Substitutions in a Nanobody against an Immunity Protein 35 Domain-Containing Protein

The target is an Immunity protein 35 domain-containing protein from Streptosporangiaceae, and the binder is a nanobody; residues are numbered sequentially along each chain as shown.

Target sequence: MNSLMEAAVALQRHQREQRDILALTRLHAALLARGLRAEWRDNNSALLVRGPNPGLPVLVTISYGGSHYCWHDDDHRHPTGDPEGAVRALADFLGR

Starting nanobody, the first parent sequence: EVQLVESGGGLVQAGGSLRLSCVASGIILENNNLAWYRQPPGNERDWVATIFLDETFYADSVKGRFTVSRDNAKNTLYLQMNSLEPEDTATYYCWDRFSNIWGQGTLVTVSS

Predicted complex (target, then binder):
């Protein structure tokens, strides 16, 4: 792979990472606005989310090429275009 | 090595303003996810504001009063704090998500 191809691959990887981080940043702000706690984890590529009640937290990641927030071993997913909806789903999950 | 150094803290009366600075070295701020956090005396560190890819985000408690910004030429993150209240008393930290590096903090005390 020549230097131009290596630079192009690195740029695409960087752009995908930036997109995923922005989606998590939007979710982080929305979670805190609803009174949930969120901490960055997994080398800052995931959010550990806690509800208001005692219980196990859930780890939220980005999957499916950037299209979904995912948690609980991908059993639960929500489109990244709708961070507010993801917060509602997470709040319901953590309220159990 | 990444270093973040906060400054601009001090004693101010309620209703006053302060501007905090966070000077970075070892990173280029333009490409990073940067945040301000604060730790009130005897409490946990609370998120205040984030700037990433020209988007800004604020905790509800500071929205409309605080403004986060970045000066790429000076590699500096700012927090403009207006209409300060005693509840804003805390040590303020800047944080870089990519390196997971915190500054040493700058103390803001708001008296009534």
């Amino acid at each position: 792979m020549n230097s131009l191809m290596e630079a192009a691959v690195a740029l695409q990887r960087h752009q995908r990472e930036q997109r995923d981080i922005l989606a998590l940043t939007r979710l982080h702000a929305a979670l805190l606005a609803r009174g949930l706690r969120a901490e960055w984890r997994d080398n800052n590529s995931a959010l550990l989310v806690r509800g208001p009640n005692p219980g196990l937290p859930v780890l939220v990641t980005i999957s499916y090429g950037g299209s979904h927030y995912c948690w609980h071993d991908d059993d639960h997913r929500h489109p990244t275009g709708d961070p507010e909806g993801a917060v509602r789903a997470l709040a319901d999950f953590l309220g159990r | 090595e990444v270093q973040l150094v906060e400054s601009g803290g001090g004693l101010v009366q309620a209703g006053g303003s302060l501007r905090l600075s966070c000077v970075a070295s070892g990173i280029i701020l333009e490409n990073n996810n940067l945040a301000w956090y604060r730790q009130p005396p005897g409490n946990e560190r609370d998120w205040v504001a984030t700037i990433f890819l020209d988007e800004t985000f604020y905790a509800d408690s500071v929205k409309g009063r605080f403004t986060v910004s970045r000066d790429n030429a000076k590699n500096t993150l700012y927090l403009q704090m207006n209409s300060l209240e005693p509840e804003d008393t805390a040590t303020y930290y800047c944080w870089d998500r990519f390196s997971n590096i915190w500054g040493q903090g700058t103390l803001v005390t708001v008296s009534s």

All structures and all effects on binding described here are computed from models, and none has been tested by experiment.

Checked in silico against the parent sequence, Asn33→Val/Arg97→Ala looks like a binder downgrade, of plain size. In the parent, Asn33 in CDR1 hydrogen-bonds to the target's Thr25. Arg97 in CDR3 packs against the target's Ile21, Trp40 and Asn44, and hydrogen-bonds to Asn44 through both its backbone and its side chain. Neither replacement is placed reliably by the model. Alanine is too small and nonpolar to replace arginine's side-chain contacts, which may contribute, but the pair does not show which change does the harm. The parent sequence is kept.

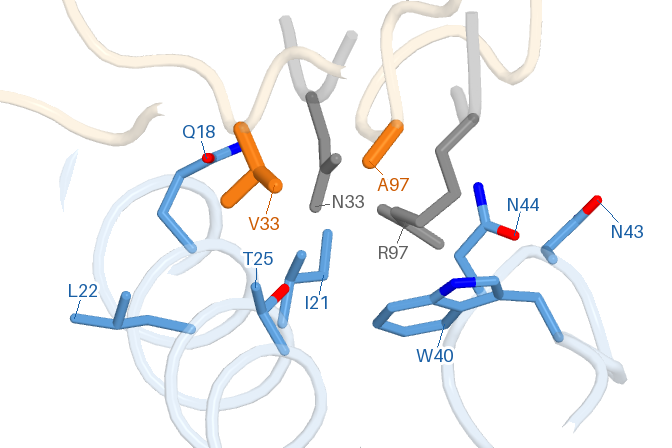
Close-up of Arg97→Ala and Asn33→Val, with the old side chains in gray, the new ones in orange and target residues including Ile21, Thr25, Trp40 and Asn44 in blue. In every panel, a dashed line is a polar contact in that particular model; only those that persist from model to model count as bonds in the text.

Swapped into the parent sequence, the Asn31→Asp/Glu55→Leu change is predicted to impair binding to the target severely. Asn31, in CDR1, has only a glancing contact with the target's Gln18. Glu55, in CDR2, does more: it packs on the target's Leu22 and forms a salt bridge with its Arg26. The modelled positions of both new residues are uncertain. Leucine could still suit Leu22 but has no charge to offer Arg26, a plausible reason for the loss, although Asn31 changes at the same time. Neither change is retained.

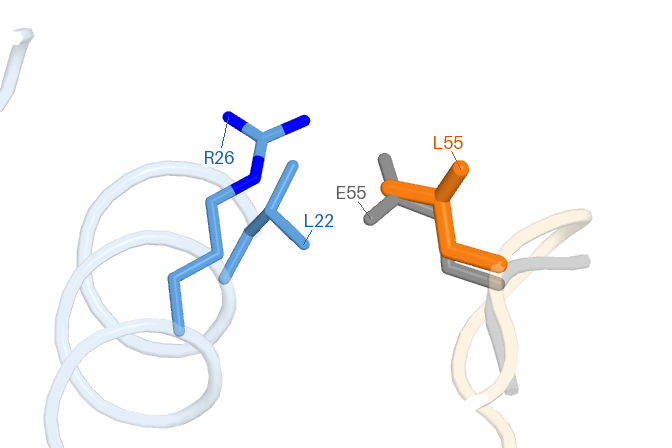
Close-up of Glu55→Leu beside the target's Leu22 and Arg26.

For Asn33→Ser/Glu55→Trp and predicted binding to the target, the direction is steeply downward. Position 33 begins with the hydrogen bond to the target's Thr25, and position 55 with the salt bridge to Arg26 and the packing on Leu22. The model gives no dependable placement for Ser33 or Trp55, so their contacts cannot be read. Tryptophan is large and uncharged, and probably fails to satisfy Arg26 as glutamate does. The two effects remain unseparated, and the next design starts from the same parent.

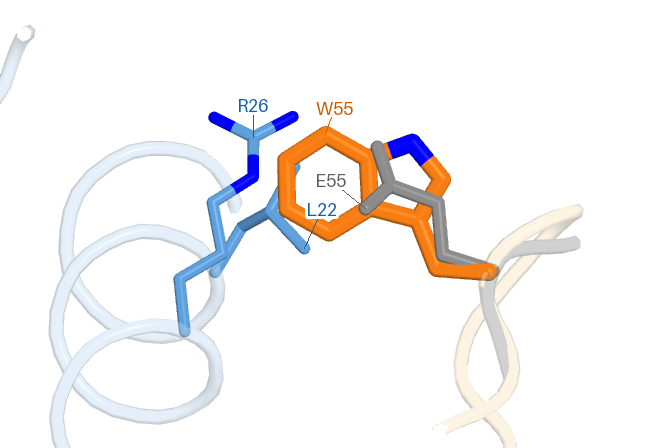
Close-up of Glu55→Trp, with the variant laid onto the parent's pose, near the target's Leu22 and Arg26.

In this binder, Phe57→Tyr/Asn100→Ala is predicted to reduce binding, a plain loss. Phe57 in CDR2 lies against the target's Thr25, Arg26 and Ala29, whereas Asn100 in CDR3 has no lasting contact with the target. Once changed, neither position is modelled with confidence. Tyrosine keeps the aromatic ring but adds a polar hydroxyl, which may be unwelcome where phenylalanine packs; the simultaneous change at Asn100 leaves this open. The parent sequence stands.

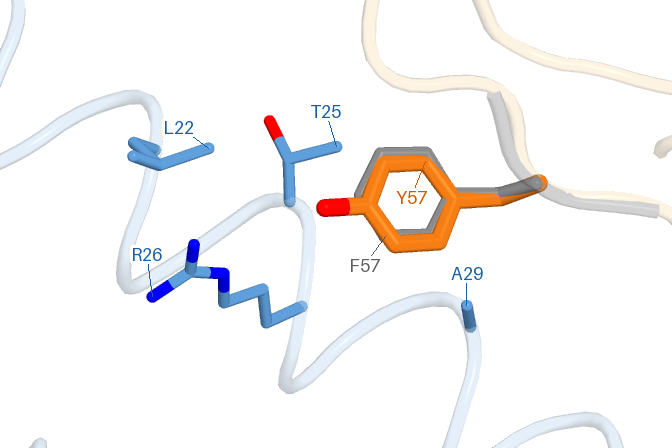
Close-up of Phe57→Tyr with the target's Leu22, Thr25, Arg26 and Ala29.

Assessed together, Phe52→Leu/Arg97→Gln gives a binder expected to underperform the parent sequence by a wide margin. Phe52 in CDR2 packs on the target's Gln18, Ile21 and Leu22, and Arg97 holds Asn44 while also covering Ile21 and Trp40. The variant's pose is too uncertain to show what Leu52 or Gln97 touches. Glutamine is polar but shorter than arginine and uncharged, so it may not reproduce the same set of contacts. Because Phe52 also loses its ring, the blame cannot be assigned, and both original residues stay.

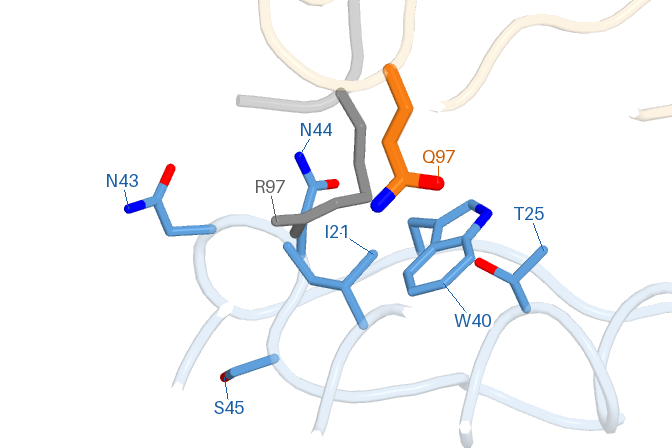
Close-up of Arg97→Gln and the surrounding target residues, including Ile21, Trp40 and Asn44.

Checked in silico, Glu55→Pro looks like a severe binder downgrade. This change is made alone, so the predicted loss belongs to position 55. The parent's Glu55 packs on the target's Leu22 and pairs its negative charge with the positive charge of Arg26; Pro55 has no reliable modelled position. Proline carries no charge, so the likeliest explanation is that Arg26 loses its partner. Glu55 remains in the parent sequence.

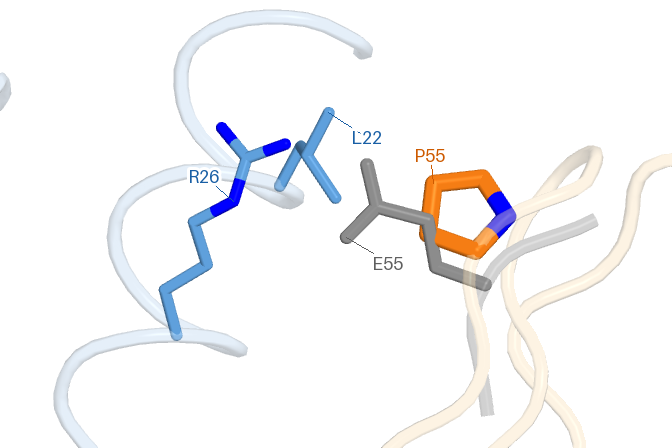
Close-up of Glu55→Pro with the target's Leu22 and Arg26.

Swapped into the parent sequence, the Phe98→Arg change is predicted to boost binding to the target by a large amount. Phe98, in CDR3, packs on the target's Ile21, while Arg98 makes no lasting contact with the target at all. Elsewhere, the binder's Asn100 gains a hydrogen bond to the target's Asn44, and its Leu53 gives up its packing on Leu22. One new hydrogen bond hardly accounts for so large a gain, and the contacts leave the rest unexplained. Arg98 is carried forward into a new parent sequence.

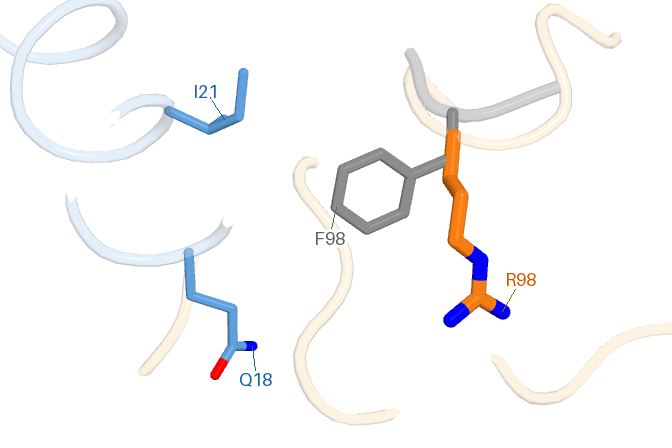
Close-up of Phe98→Arg near the target's Gln18 and Ile21.

For Asn31→Val/Phe57→Gly and predicted binding to the target, the direction is strongly downward. Asn31 only brushes the target's Gln18, but Phe57 covers Thr25, Arg26 and Ala29. The model cannot settle where the changed residues lie. Glycine has no side chain with which to cover those three residues, which probably matters, though Val31 could also contribute. The parent sequence with Arg98 is retained.

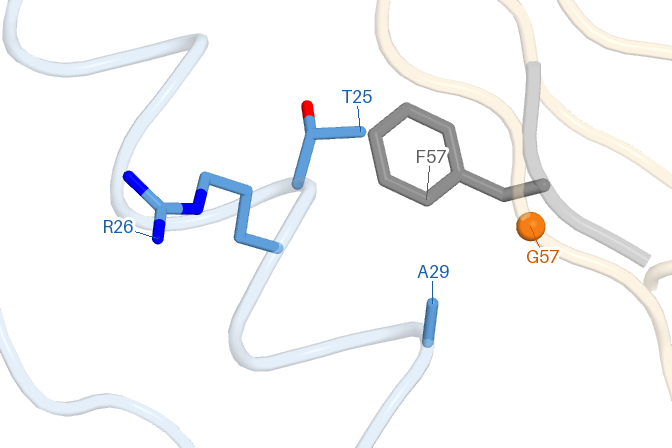
Close-up of Phe57→Gly with the target's Thr25, Arg26 and Ala29.

In this binder, Leu53→Asp/Arg97→Tyr is predicted to reduce binding, again a plain loss. Here the pose is clear enough to compare. Tyr97 keeps every contact listed for Arg97: the packing on the target's Ile21, Trp40 and Asn44, and both hydrogen bonds to Asn44. Asp53, by contrast, loses leucine's packing on Gln18, and the binder's Asn100 loses its hydrogen bond to Asn44. Swapping a greasy side chain for a charged one may explain the lost packing, but the pair does not isolate the cause. Neither change is adopted.

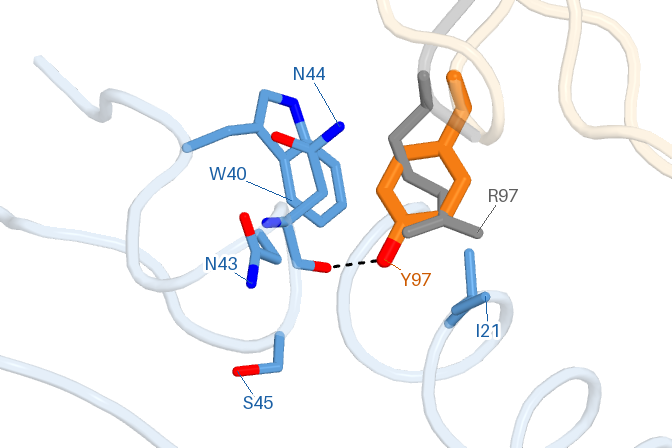
Close-up of Arg97→Tyr and nearby target residues, including Ile21, Trp40 and Asn44.

Assessed against the same parent, Phe52→Ser/Arg97→Ser is expected to underperform by a wide margin. The parent's Phe52 packs on the target's Gln18, Ile21 and Leu22, and its Arg97 bridges Ile21, Trp40 and Asn44. Neither serine is placed with any certainty. Serine is much smaller than either residue it replaces, so a loss of packing surface at both positions is a reasonable inference, with the shares unknown. Phe52 and Arg97 remain.

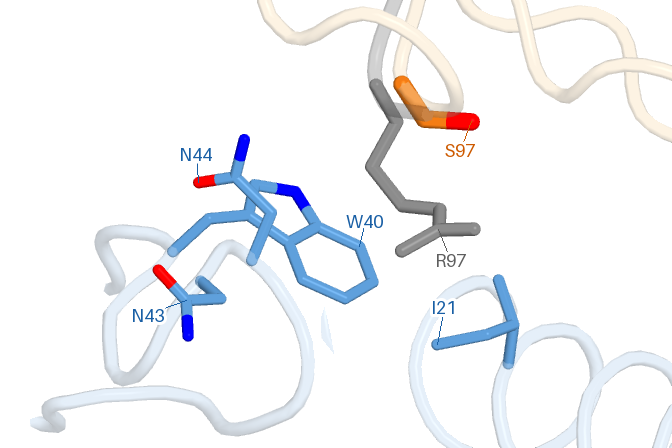
Close-up of Arg97→Ser, with the variant laid onto the parent's pose, near the target's Ile21, Trp40 and Asn44.

Checked in silico, Asn31→Asp/Arg97→His looks like a binder upgrade, a plain one. Asn31 has only a slight contact with the target's Gln18, whereas Asp31 forms a hydrogen bond to Gln18 through its backbone. His97 preserves all of Arg97's listed contacts: packing on Ile21, Trp40 and Asn44, with backbone and side-chain hydrogen bonds to Asn44. Histidine combines an aromatic ring with polar atoms, which plausibly suits a site containing both Trp40 and Asn44. The gain belongs to the pair, and both changes enter the parent sequence.

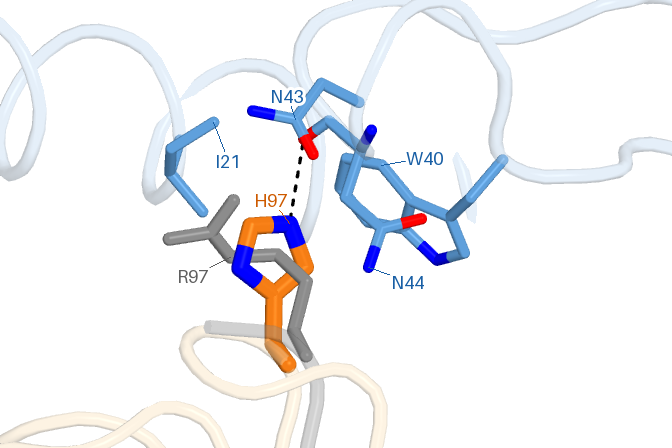
Close-up of Arg97→His with target residues including Ile21, Trp40 and Asn44.

Swapped into the updated parent sequence, the Asp31→Ser/Phe57→Leu change is not predicted to alter binding to the target appreciably. Ser31 loses the backbone hydrogen bond to Gln18 and merely grazes that residue. Leu57 still packs on the target's Thr25 and Ala29 but no longer on Arg26, which the binder's Glu55 now packs against. Leucine is smaller than phenylalanine yet still greasy, which may be why much of the packing survives. With no clear advantage, the parent keeps Asp31 and Phe57.

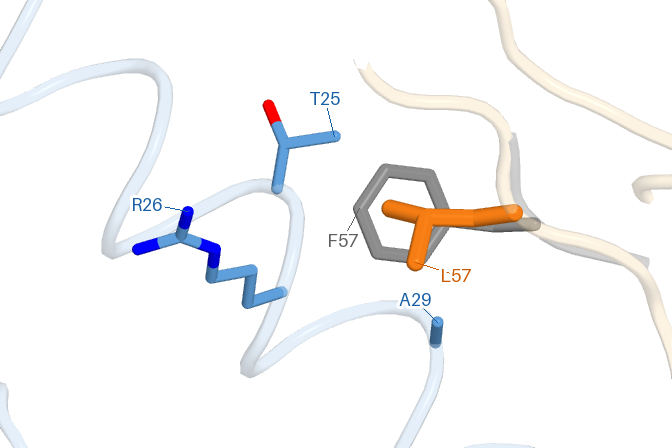
Close-up of Phe57→Leu with the target's Thr25, Arg26 and Ala29.

For Leu53→Ile and predicted binding to the target, there is no clear direction. Leu53 in CDR2 has only weak contact with the target's Gln18 and Leu22 in this parent, and Ile53 has a similarly weak contact with Leu22 alone. The two side chains are alike in size and greasiness, so a small effect is unsurprising. Leu53 stays.

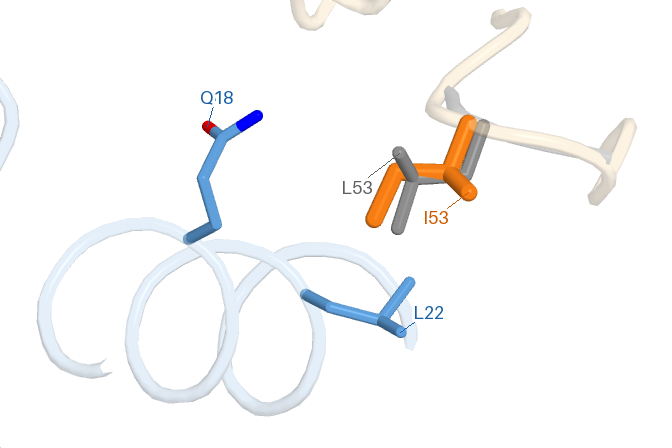
Close-up of Leu53→Ile with the target's Gln18 and Leu22.

In this binder, Phe57→Ile is predicted to reduce binding, a plain loss that a single change isolates. Phe57 packs on the target's Thr25, Arg26 and Ala29; Ile57 keeps only Arg26. The binder's Thr50 picks up packing on Thr25, but its Asp60 loses contact with the target's Ala33. Isoleucine lacks the broad, flat ring of phenylalanine, and probably covers this surface less well. Phe57 is kept.

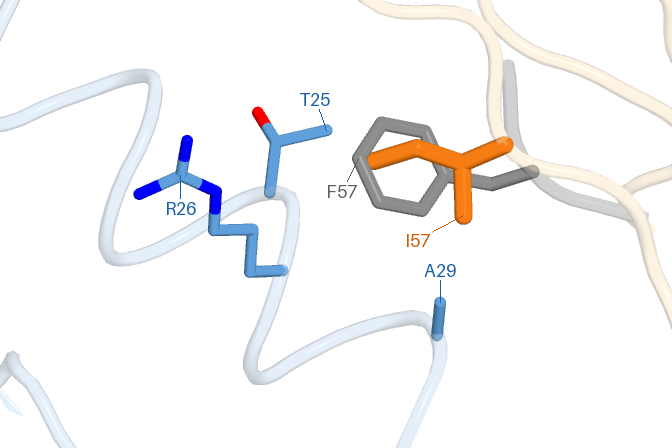
Close-up of Phe57→Ile with the target's Thr25, Arg26 and Ala29.

Assessed as a pair, Thr50→Trp/Leu53→Ala gives a binder expected to underperform the parent sequence by a wide margin. Both original residues, in CDR2, touch the target only lightly: Thr50 at Thr25, Leu53 at Gln18 and Leu22. The model offers no trustworthy position for either replacement. Tryptophan is far bulkier than threonine and may not fit without disturbing its neighbors, although Ala53 is not excluded as a cause. The parent is unchanged.

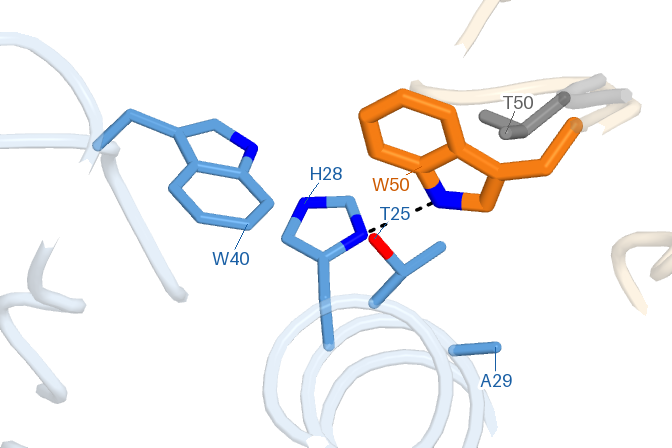
Close-up of Thr50→Trp with the target's Thr25, His28, Ala29 and Trp40.

Checked in silico, Phe52→Leu/Glu55→Pro looks like a severe binder downgrade. Phe52 packs on the target's Gln18, Ile21 and Leu22, and Glu55 holds Arg26 through a salt bridge. The positions of Leu52 and Pro55 are not resolved with confidence. Removing the negative charge opposite Arg26 is again a likely contributor, but how much Leu52 adds cannot be told. Both parent residues remain.

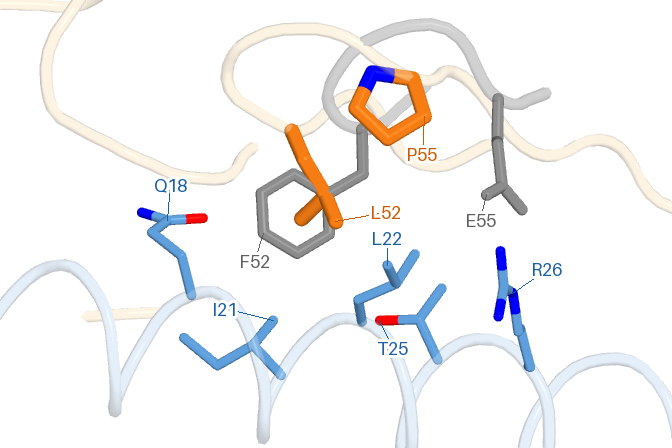
Close-up of Phe52→Leu and Glu55→Pro with target residues including Gln18, Ile21, Leu22 and Arg26.

Swapped into the parent sequence, the Asn33→Ser/Asp54→Gly change is predicted to boost binding to the target, a plain gain. It comes despite a loss: Asn33's hydrogen bond to the target's Thr25 gives way to a faint contact from Ser33. Residue 54 in CDR2 has no lasting contact before or after. Nearby, the binder's Leu53 now packs on Gln18 and its Glu55 on Leu22. Glycine is unusually flexible and may let CDR2 settle more closely, but the pair does not isolate this. Both changes are carried forward.

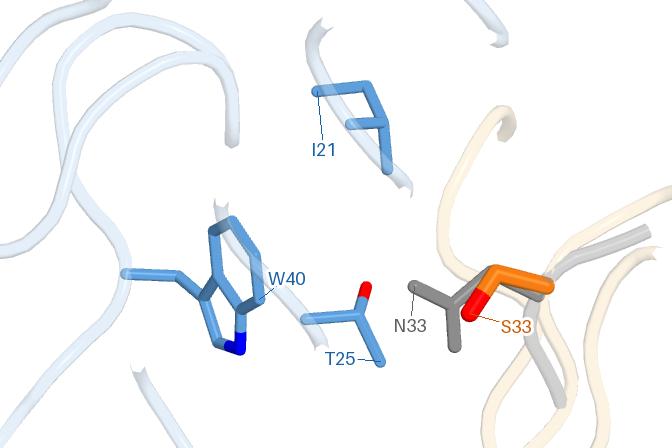
Close-up of Asn33→Ser with the target's Ile21, Thr25 and Trp40.

This last parent is the overall best design, with a large predicted improvement over the starting nanobody. It carries Asn31→Asp, Asn33→Ser, Asp54→Gly, Arg97→His and Phe98→Arg.

Final nanobody sequence: EVQLVESGGGLVQAGGSLRLSCVASGIILEDNSLAWYRQPPGNERDWVATIFLGETFYADSVKGRFTVSRDNAKNTLYLQMNSLEPEDTATYYCWDHRSNIWGQGTLVTVSS

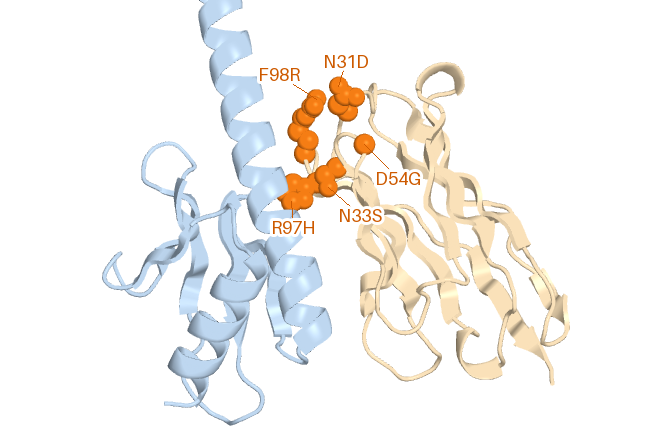
The whole final complex, with the target in pale blue, the binder in pale orange and the side chains that differ from the start as orange spheres.

The predictions favor a binder that combines greasy packing on the target's helices with polar contacts at their edge and at the nearby loop. At position 55, a negatively charged residue is the clearest need: glutamate pairs with the target's Arg26, and proline alone in its place is predicted to be severely harmful. Leucine and tryptophan there also accompany large losses, though within pairs. Position 57 favors phenylalanine over Thr25, Arg26 and Ala29. Isoleucine alone is worse, leucine appears tolerable in a pair, and the pairs containing tyrosine or glycine fare worse.

At position 52, phenylalanine covers Gln18, Ile21 and Leu22, and every pair that replaces it with leucine or serine is predicted to lose heavily, without proving that residue 52 is responsible. Position 97 needs a side chain that can both pack on Ile21 and Trp40 and hydrogen-bond to Asn44. Histidine and tyrosine keep those contacts, but only the pair with histidine improves; alanine, glutamine and serine all appear in losing pairs. Trp47, on His28, Ala29 and Leu32, and Trp95, on Trp40 and Asn44, seem to add aromatic packing, but neither was varied.

Some positions reward restraint. Position 53 accepts leucine or isoleucine about equally, while aspartate and alanine appear only in losing pairs. Arginine is strongly preferred to phenylalanine at position 98, for reasons the contacts do not reveal. Serine at 33 with glycine at 54 is favored as a pair, even at the cost of a hydrogen bond, so a single contact is not worth defending for its own sake. The main things to avoid are removing the charge opposite Arg26, trimming the greasy cover over the helices, and placing a bulky tryptophan at position 50, though that last caution rests on one pair.